# Designing a minibinder for a clostridial nucleotidyltransferase domain

The target is a putative nucleotidyltransferase domain-containing protein from Clostridia.

Target sequence: MIKLTEEELKIVKNILKNYASDLEVLVFGSRATGKVHKHSDLDIALKGKDKLDLLLVANIRDGFQESDLPFRVDIVDYHRVSPEFQKIILRKYVLLTF

Starting binder: SEEERIRRLMREVEELKGRVEELYERLSLDVKEEFEEEAEELFKRMRELLKIGGDLEEVYERLEEIFEEAQALQIFFKIIIREEEEQ

The two are predicted to dock like this:
Amino acid sequence: MIKLTEEELKIVKNILKNYASDLEVLVFGSRATGKVHKHSDLDIALKGKDKLDLLLVANIRDGFQESDLPFRVDIVDYHRVSPEFQKIILRKYVLLTF
Amino acid sequence: SEEERIRRLMREVEELKGRVEELYERLSLDVKEEFEEEAEELFKRMRELLKIGGDLEEVYERLEEIFEEAQALQIFFKIIIREEEEQ
């Protein structure tokens, strides 16, 4: 279960909806695993078939930057991080469904 | 404008560099030693890129690439630190 309010989750889904058919959205870090406070970061890994276009990821980041969310949203491309980092993401995550 | 977007990205890269540096310094000694070469090389490339003033369009793709690399490292360090603190 993703540790976001219903309003926060709605904002996140709205930003990502136009990309949802082409990639999985993995929520990891504190909002997937346990201890959160109001300003805890939201950590997201985007997992497509292959590495995502850098401009696509940048546009997603801009969407979150322009949003009303009260915390930082950290975005990584699953296929651009180390195998060790991939293992950490996969150890405990929540898949965002639309 | 595209120029404003590039200048915003430069500020974001500078801020991210600061965050990665802070997290790196909070790592345990053995983890610091493991990532010392990677972190120093990244910080050097970030410093050099942030000094480039002239043709902002030429540096845009390099800024996006280094931002992705630094972001991954920032998140990775953050998680390691949190796990160590929860033990």
């Amino acid at each position: 279960m993703i540790k976001l309010t219903e309003e926060e989750l709605k904002i996140v889904k709205n930003i990502l909806k136009n990309y949802a058919s082409d990639l999985e959205v993995l929520v990891f870090g504190s909002r997937a695993t346990g201890k959160v406070h109001k300003h805890s970061d939201l950590d997201i890994a985007l997992k497509g078939k292959d590495k995502l276009d850098l401009l696509l990821v940048a546009n997603i980041r801009d969407g979150f930057q322009e949003s009303d969310l009260p915390f930082r949203v950290d975005i990584v491309d699953y296929h651009r991080v180390s195998p060790e980092f991939q293992k950490i993401i996969l150890r405990k995550y929540v898949l965002l469904t639309f | 404008s595209e120029e404003e977007r590039i200048r915003r990205l430069m500020r974001e890269v500078e801020e991210l560099k600061g965050r990665v540096e802070e997290l790196y310094e909070r790592l345990s000694l053995d983890v610091k030693e493991e990532f010392e070469e990677e972190a120093e090389e990244l910080f050097k490339r970030m410093r050099e890129l942030l000094k480039i003033g002239g043709d902002l369009e030429e540096v845009y793709e390099r800024l996006e690439e280094i931002f992705e690399e630094a972001q991954a490292l920032q998140i990775f360090f953050k998680i390691i630190i949190r796990e160590e603190e929860e033990q």

All structures and binding effects here are computed, and none are measured.

## The second half of helix 3

When Gln71Lys+Glu86Lys is introduced, the predicted complex is about as tight as the starting design, our first reference. Gln71 rests against target Asp74, whereas Lys71 sits near the similarly charged target Arg72. Position 86 makes no lasting contact either way. Neither mutation is kept.

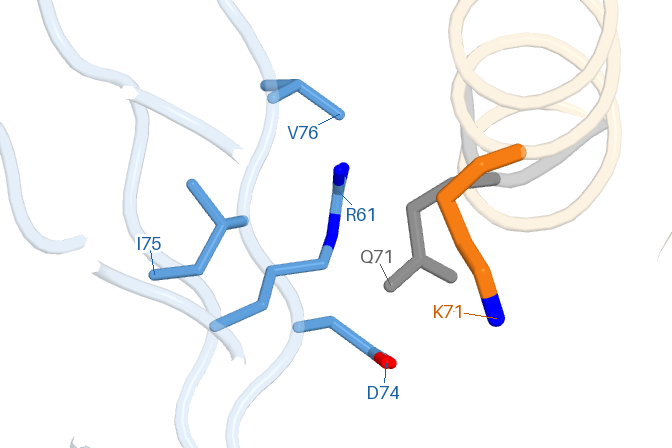
Gln71Lys near target Arg61, Asp74, Ile75 and Val76, with the old side chain gray, the new one orange and the target's residues blue. Each close-up shows one of several predicted models, with close polar atoms joined by dashes; a bond that most other predictions lack is treated as absent in the text.

Per the model, Phe76Leu+Glu83Tyr probably does not alter affinity. Phe76 lies against target Glu84, Phe85 and Ile88, while the smaller leucine holds only Phe85. Tyr83 gives up a salt bridge to target Arg91 and just grazes Thr33. The lost contacts seem dispensable, and the reference stands.

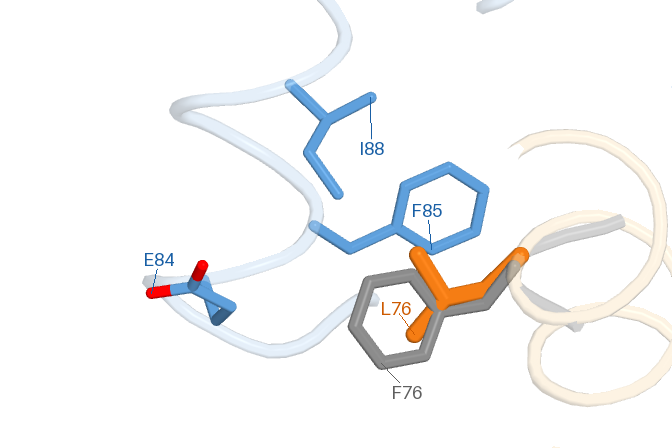
Phe76Leu beside target Glu84, Phe85 and Ile88.

Ile79Val: no real change in predicted binding. Ile79 nestles against target Phe28 and Ile88, which valine, a carbon shorter, hardly reaches. This hydrophobic patch apparently tolerates a looser fit, but Ile79 stays.

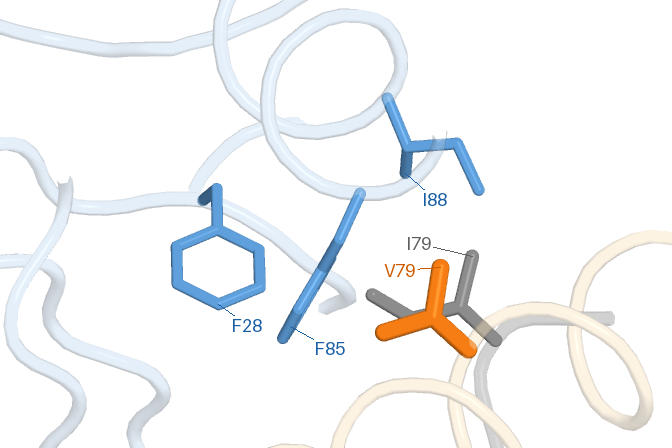
Ile79Val with target Phe28, Phe85 and Ile88.

## Helix 3 along target Leu54 and Asp74

With Glu68Gln, the modelled complex is much tighter. Glu68 touches target Leu54 and forms a salt bridge with target Arg61. Gln68 instead hydrogen-bonds to the Leu54 backbone and leans on target Val57, while binder Glu64 takes over Arg61 and meets target Leu54 and Ala58. A neutral amide can donate a hydrogen bond and is easier to bury than a carboxylate, which may explain the gain. This becomes the reference.

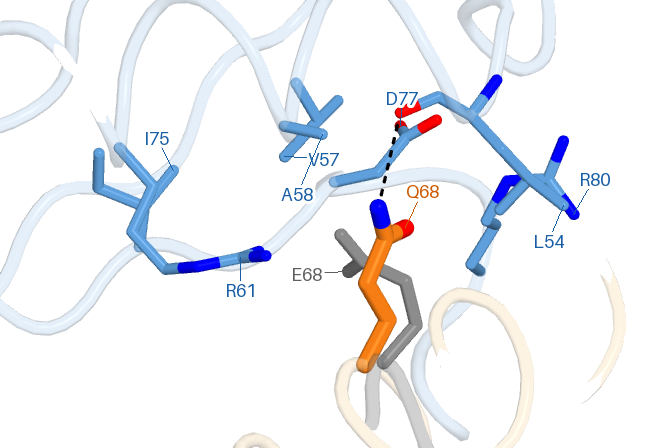
Glu68Gln among target Leu54, Val57, Ala58 and Arg61.

Gly53Glu+Ile75Leu probably boosts affinity a great deal, according to the model. Position 53, in a binder loop, has no steady partner before or after. Ile75 contacts target Phe28, Asp74 and Phe85; Leu75 leaves Phe28 and adds Asp43 and Val76. Binder Ile79 also reaches Phe85, as Ala72 eases away from it. Leucine's different branching may fit better, though the mutations are not tested separately. Both join the reference.

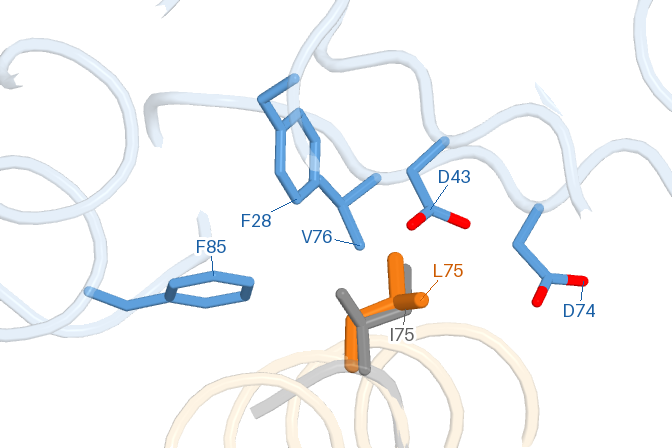
Ile75Leu with target Phe28, Asp43, Asp74, Val76 and Phe85.

## The start of helix 3 and neighboring helix 2

Val59Ile+Glu65Ser: essentially unchanged predicted binding. Position 59 stays clear of the target, and the short Ser65 only brushes target Leu54, which Glu65 lies against. That contact seems to matter little, and the pair is dropped.

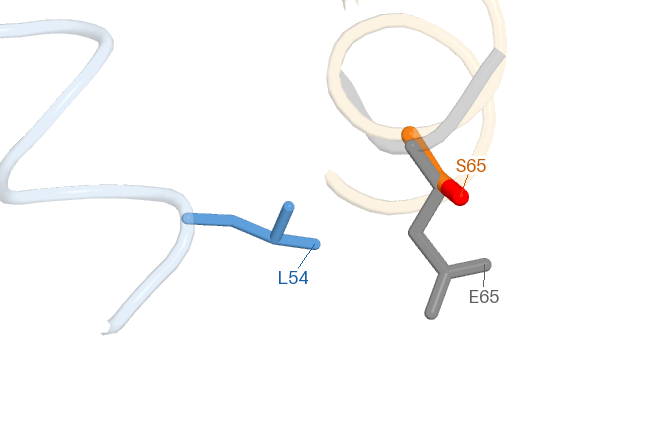
Glu65Ser next to target Leu54.

When Glu64Leu is introduced, the computed complex is no tighter or weaker. Leucine keeps target Leu54 but loses Ala58 and the salt bridge to Arg61. Binder Gln68 leaves target Leu54 and Val57 for Arg80 and a hydrogen bond to the Asp77 backbone. These exchanges may cancel out, and Glu64 remains.

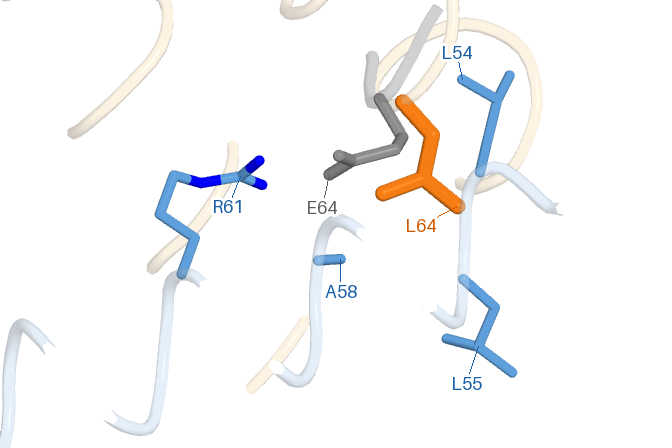
Glu64Leu with target Leu54, Leu55, Ala58 and Arg61.

The model suggests that Phe43Leu leaves affinity about where it is. Neither side chain at this helix 2 position engages the target, although binder Ile79 slips off target Phe85. The reference is unchanged.

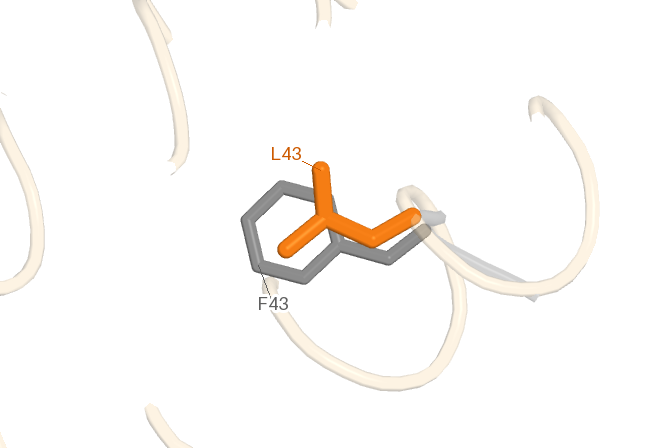
Phe43Leu, with no target residue close enough to draw.

## Facing target Phe85

Ala72Ile+Leu75Ile: a worse binder in the prediction. On helix 3, Ala72 only skims target Val76, Val81 and Phe85; isoleucine presses on these and on Phe28, Ile88 and Ile89. Ile75 touches target Phe28 and Asp43 but loses Asp74, Val76 and Phe85. The binder reorients, and its Arg5 and Glu12 lose polar contacts. Added bulk at 72, the reversal at 75, or both could be responsible. The pair is discarded.

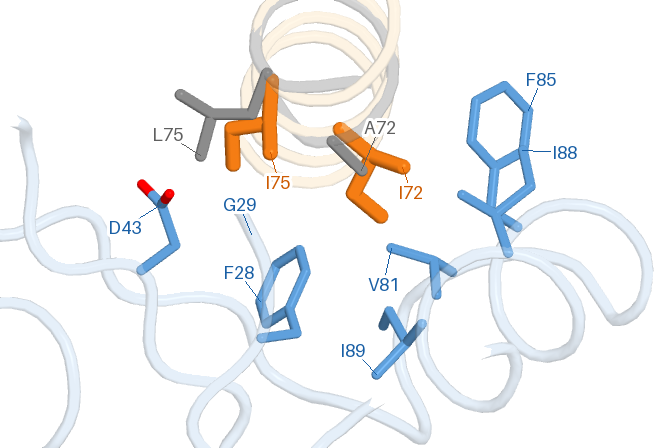
Leu75Ile and Ala72Ile near target Phe28, Asp43, Val81 and Phe85, with the old binder laid onto the new pose.

With Phe76Lys, the predicted complex is about as tight as the reference. Lysine gives up the ring's contact with target Ile88 and scarcely meets Phe85. The binder settles differently, with Arg5 trading target Asn59 and Asp62 for Asp53 and Leu55. An aromatic ring seems optional here, but Phe76 is retained.

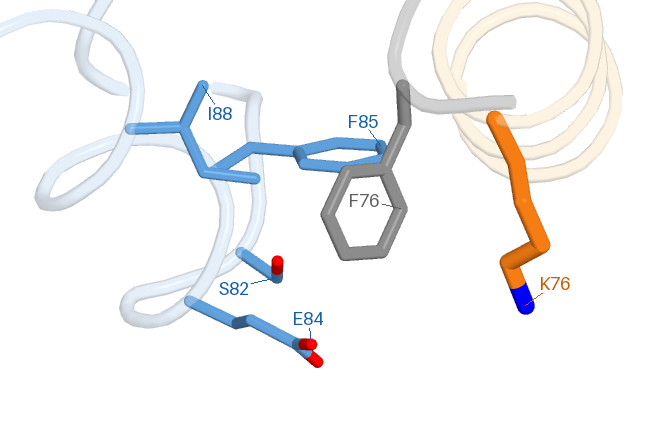
Phe76Lys beside target Ser82, Glu84, Phe85 and Ile88.

## Helix 1 and the adjoining stretch of helix 3

Per the model, Arg8Pro+Glu65Tyr probably lowers affinity sharply. On helix 1, Arg8 forms salt bridges with target Asp62 and Glu66, whereas proline merely sits against Leu55. Tyr65 loses target Leu54, the binder moves, and its Arg5 and Glu12 lose their polar links. Proline removes a charge and tends to disrupt helices, making it the likelier cause, though tyrosine may contribute. Neither is kept.

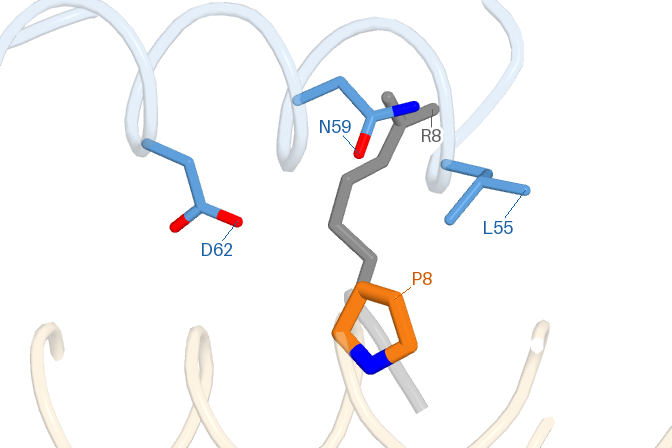
Arg8Pro near target Leu55, Asn59 and Asp62, with the old binder laid onto the new pose.

Glu61Arg: no appreciable change in computed binding. Binder Glu61, early in helix 3, only grazes target Leu54, and arginine finds no lasting partner. Charge seems unimportant at this fringe position, so the reference holds.

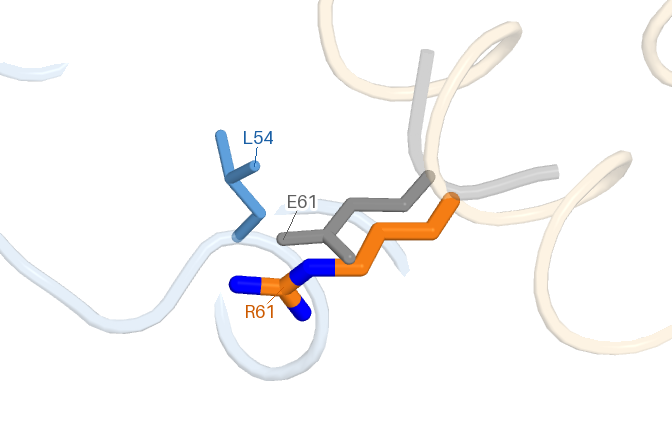
Glu61Arg near target Leu54.

When Arg5Leu+Phe67Leu is introduced, the modelled complex is much weaker. Leu5 cannot make arginine's hydrogen bond to target Asn59 or salt bridge to Asp62, and lies against Leu55 instead. Position 67 moves from target Arg61 to Leu54. The binder repositions, and its Glu64 loses target Arg61 too. The new hydrophobic contacts seem a poor substitute, but the blame cannot be divided. Both mutations are dropped.

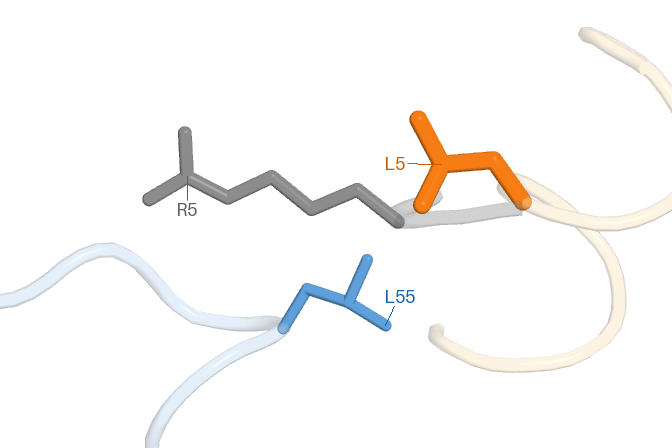
Arg5Leu beside target Leu55, with the old binder laid onto the new pose.

## Helix 3 from position 72 to 78

The model indicates that Ala72Leu+Gln74His probably cuts affinity steeply. Leu72 bears on target Ser82 and Phe85, where alanine makes only light contact. His74, like the glutamine before it, hardly engages target Asp74. The binder is displaced, and its Gln68 loses target Leu54 and Val57. Crowding at 72 is a plausible cause, and the pair is set aside.

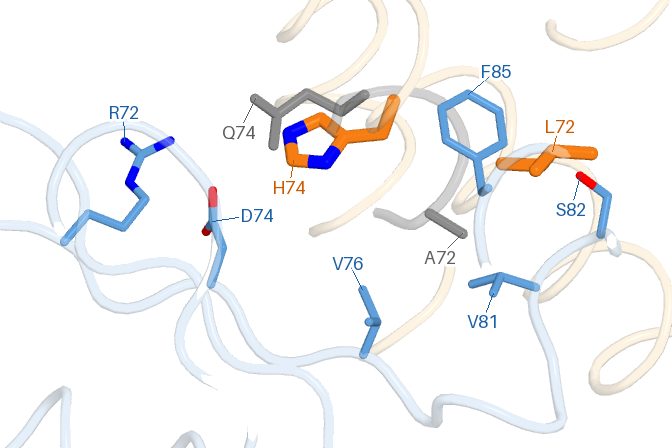
Ala72Leu and Gln74His with target Arg72, Asp74, Ser82 and Phe85.

Phe76Arg+Lys78Pro: a far worse binder, as predicted by the model. Arg76 keeps target Ile88 and exchanges Phe85 for a salt bridge to Glu84. Pro78 loses lysine's salt bridges to target Asp41, Asp43 and Asp74, and may bend the helix. Binder Gln68 again loses its grip. Since position 76 tolerates lysine, suspicion falls mainly on the proline. The reference stays.

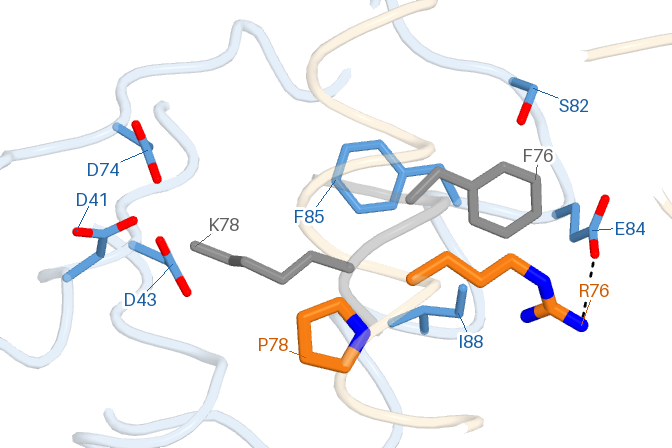
Phe76Arg and Lys78Pro with target Asp41, Asp43, Asp74, Glu84 and Ile88.

When Ala72Leu is introduced alone, the predicted complex is much weaker. Leucine presses on target Val76 and Val81, which alanine only skims, and binder Glu12 ends up near the similarly charged target Asp62. This mutation is enough for a large loss, suggesting too little room for a bulky side chain. Ala72 stays.

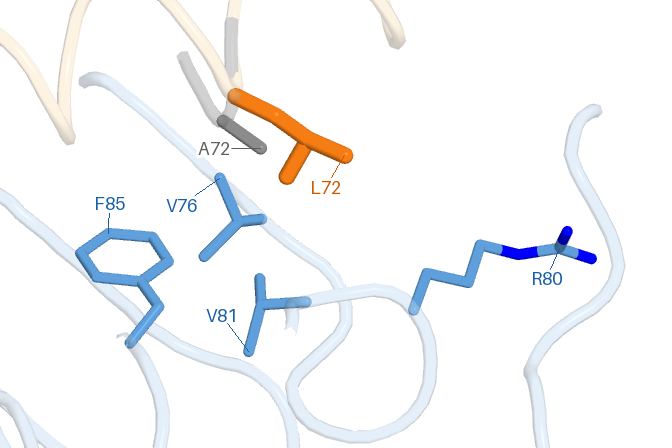
Ala72Leu against target Val76, Arg80, Val81 and Phe85.

Per the model, Phe76Met probably does not alter affinity. Flexible, hydrophobic methionine covers target Phe85 and Ile88 as the ring does, and is not adopted.

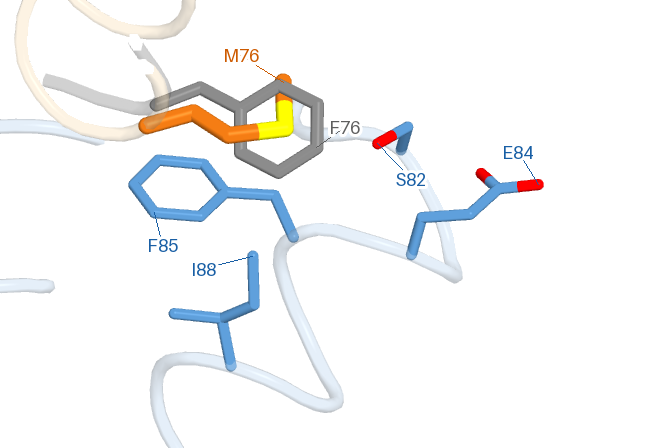
Phe76Met beside target Ser82, Glu84, Phe85 and Ile88.

## What the target wants

The best design is the start plus Gly53Glu+Glu68Gln+Ile75Leu, with a confidently modelled interface and far better predicted binding.

Final binder: SEEERIRRLMREVEELKGRVEELYERLSLDVKEEFEEEAEELFKRMRELLKIEGDLEEVYERLEEIFQEAQALQLFFKIIIREEEEQ

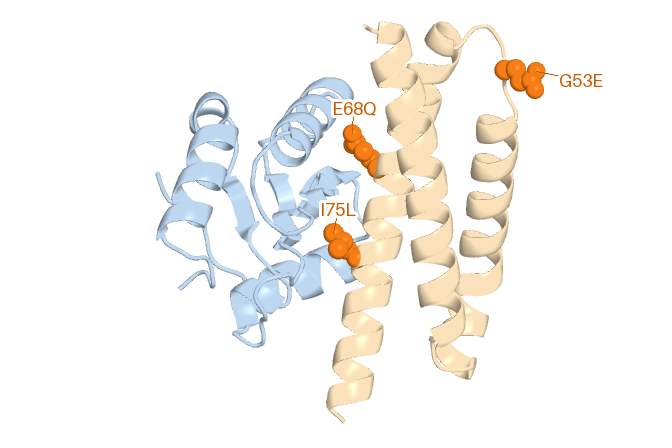
The whole final complex, with the target pale blue, the binder pale orange and side chains that differ from the start as orange spheres.

The predictions favor a closely fitted helix 3. They prefer neutral glutamine to glutamate at binder position 68, beside target Leu54 and Val57, and a small alanine at 72. Leucine appears to suit 75, against target Val76 and Phe85, though it is only tested alongside other mutations. Hydrophobic Ile79 covers target Phe28, Phe85 and Ile88, with valine tolerated.

The modelled interface also pairs positive side chains with the target's acidic patches: binder Lys78 with Asp41, Asp43 and Asp74, and binder Arg5 and Arg8 with Asp62, Arg8 also reaching Glu66. Each is replaced only in a double mutant, so keeping them is prudent, though their individual worth is uncertain.

Binder positions 43, 61, 64 and 76 accept substitutions with little predicted effect. The predictions argue against bulk at 72 and, less directly, against proline in either contacting helix or trading helix 1's salt bridges for hydrophobic contacts.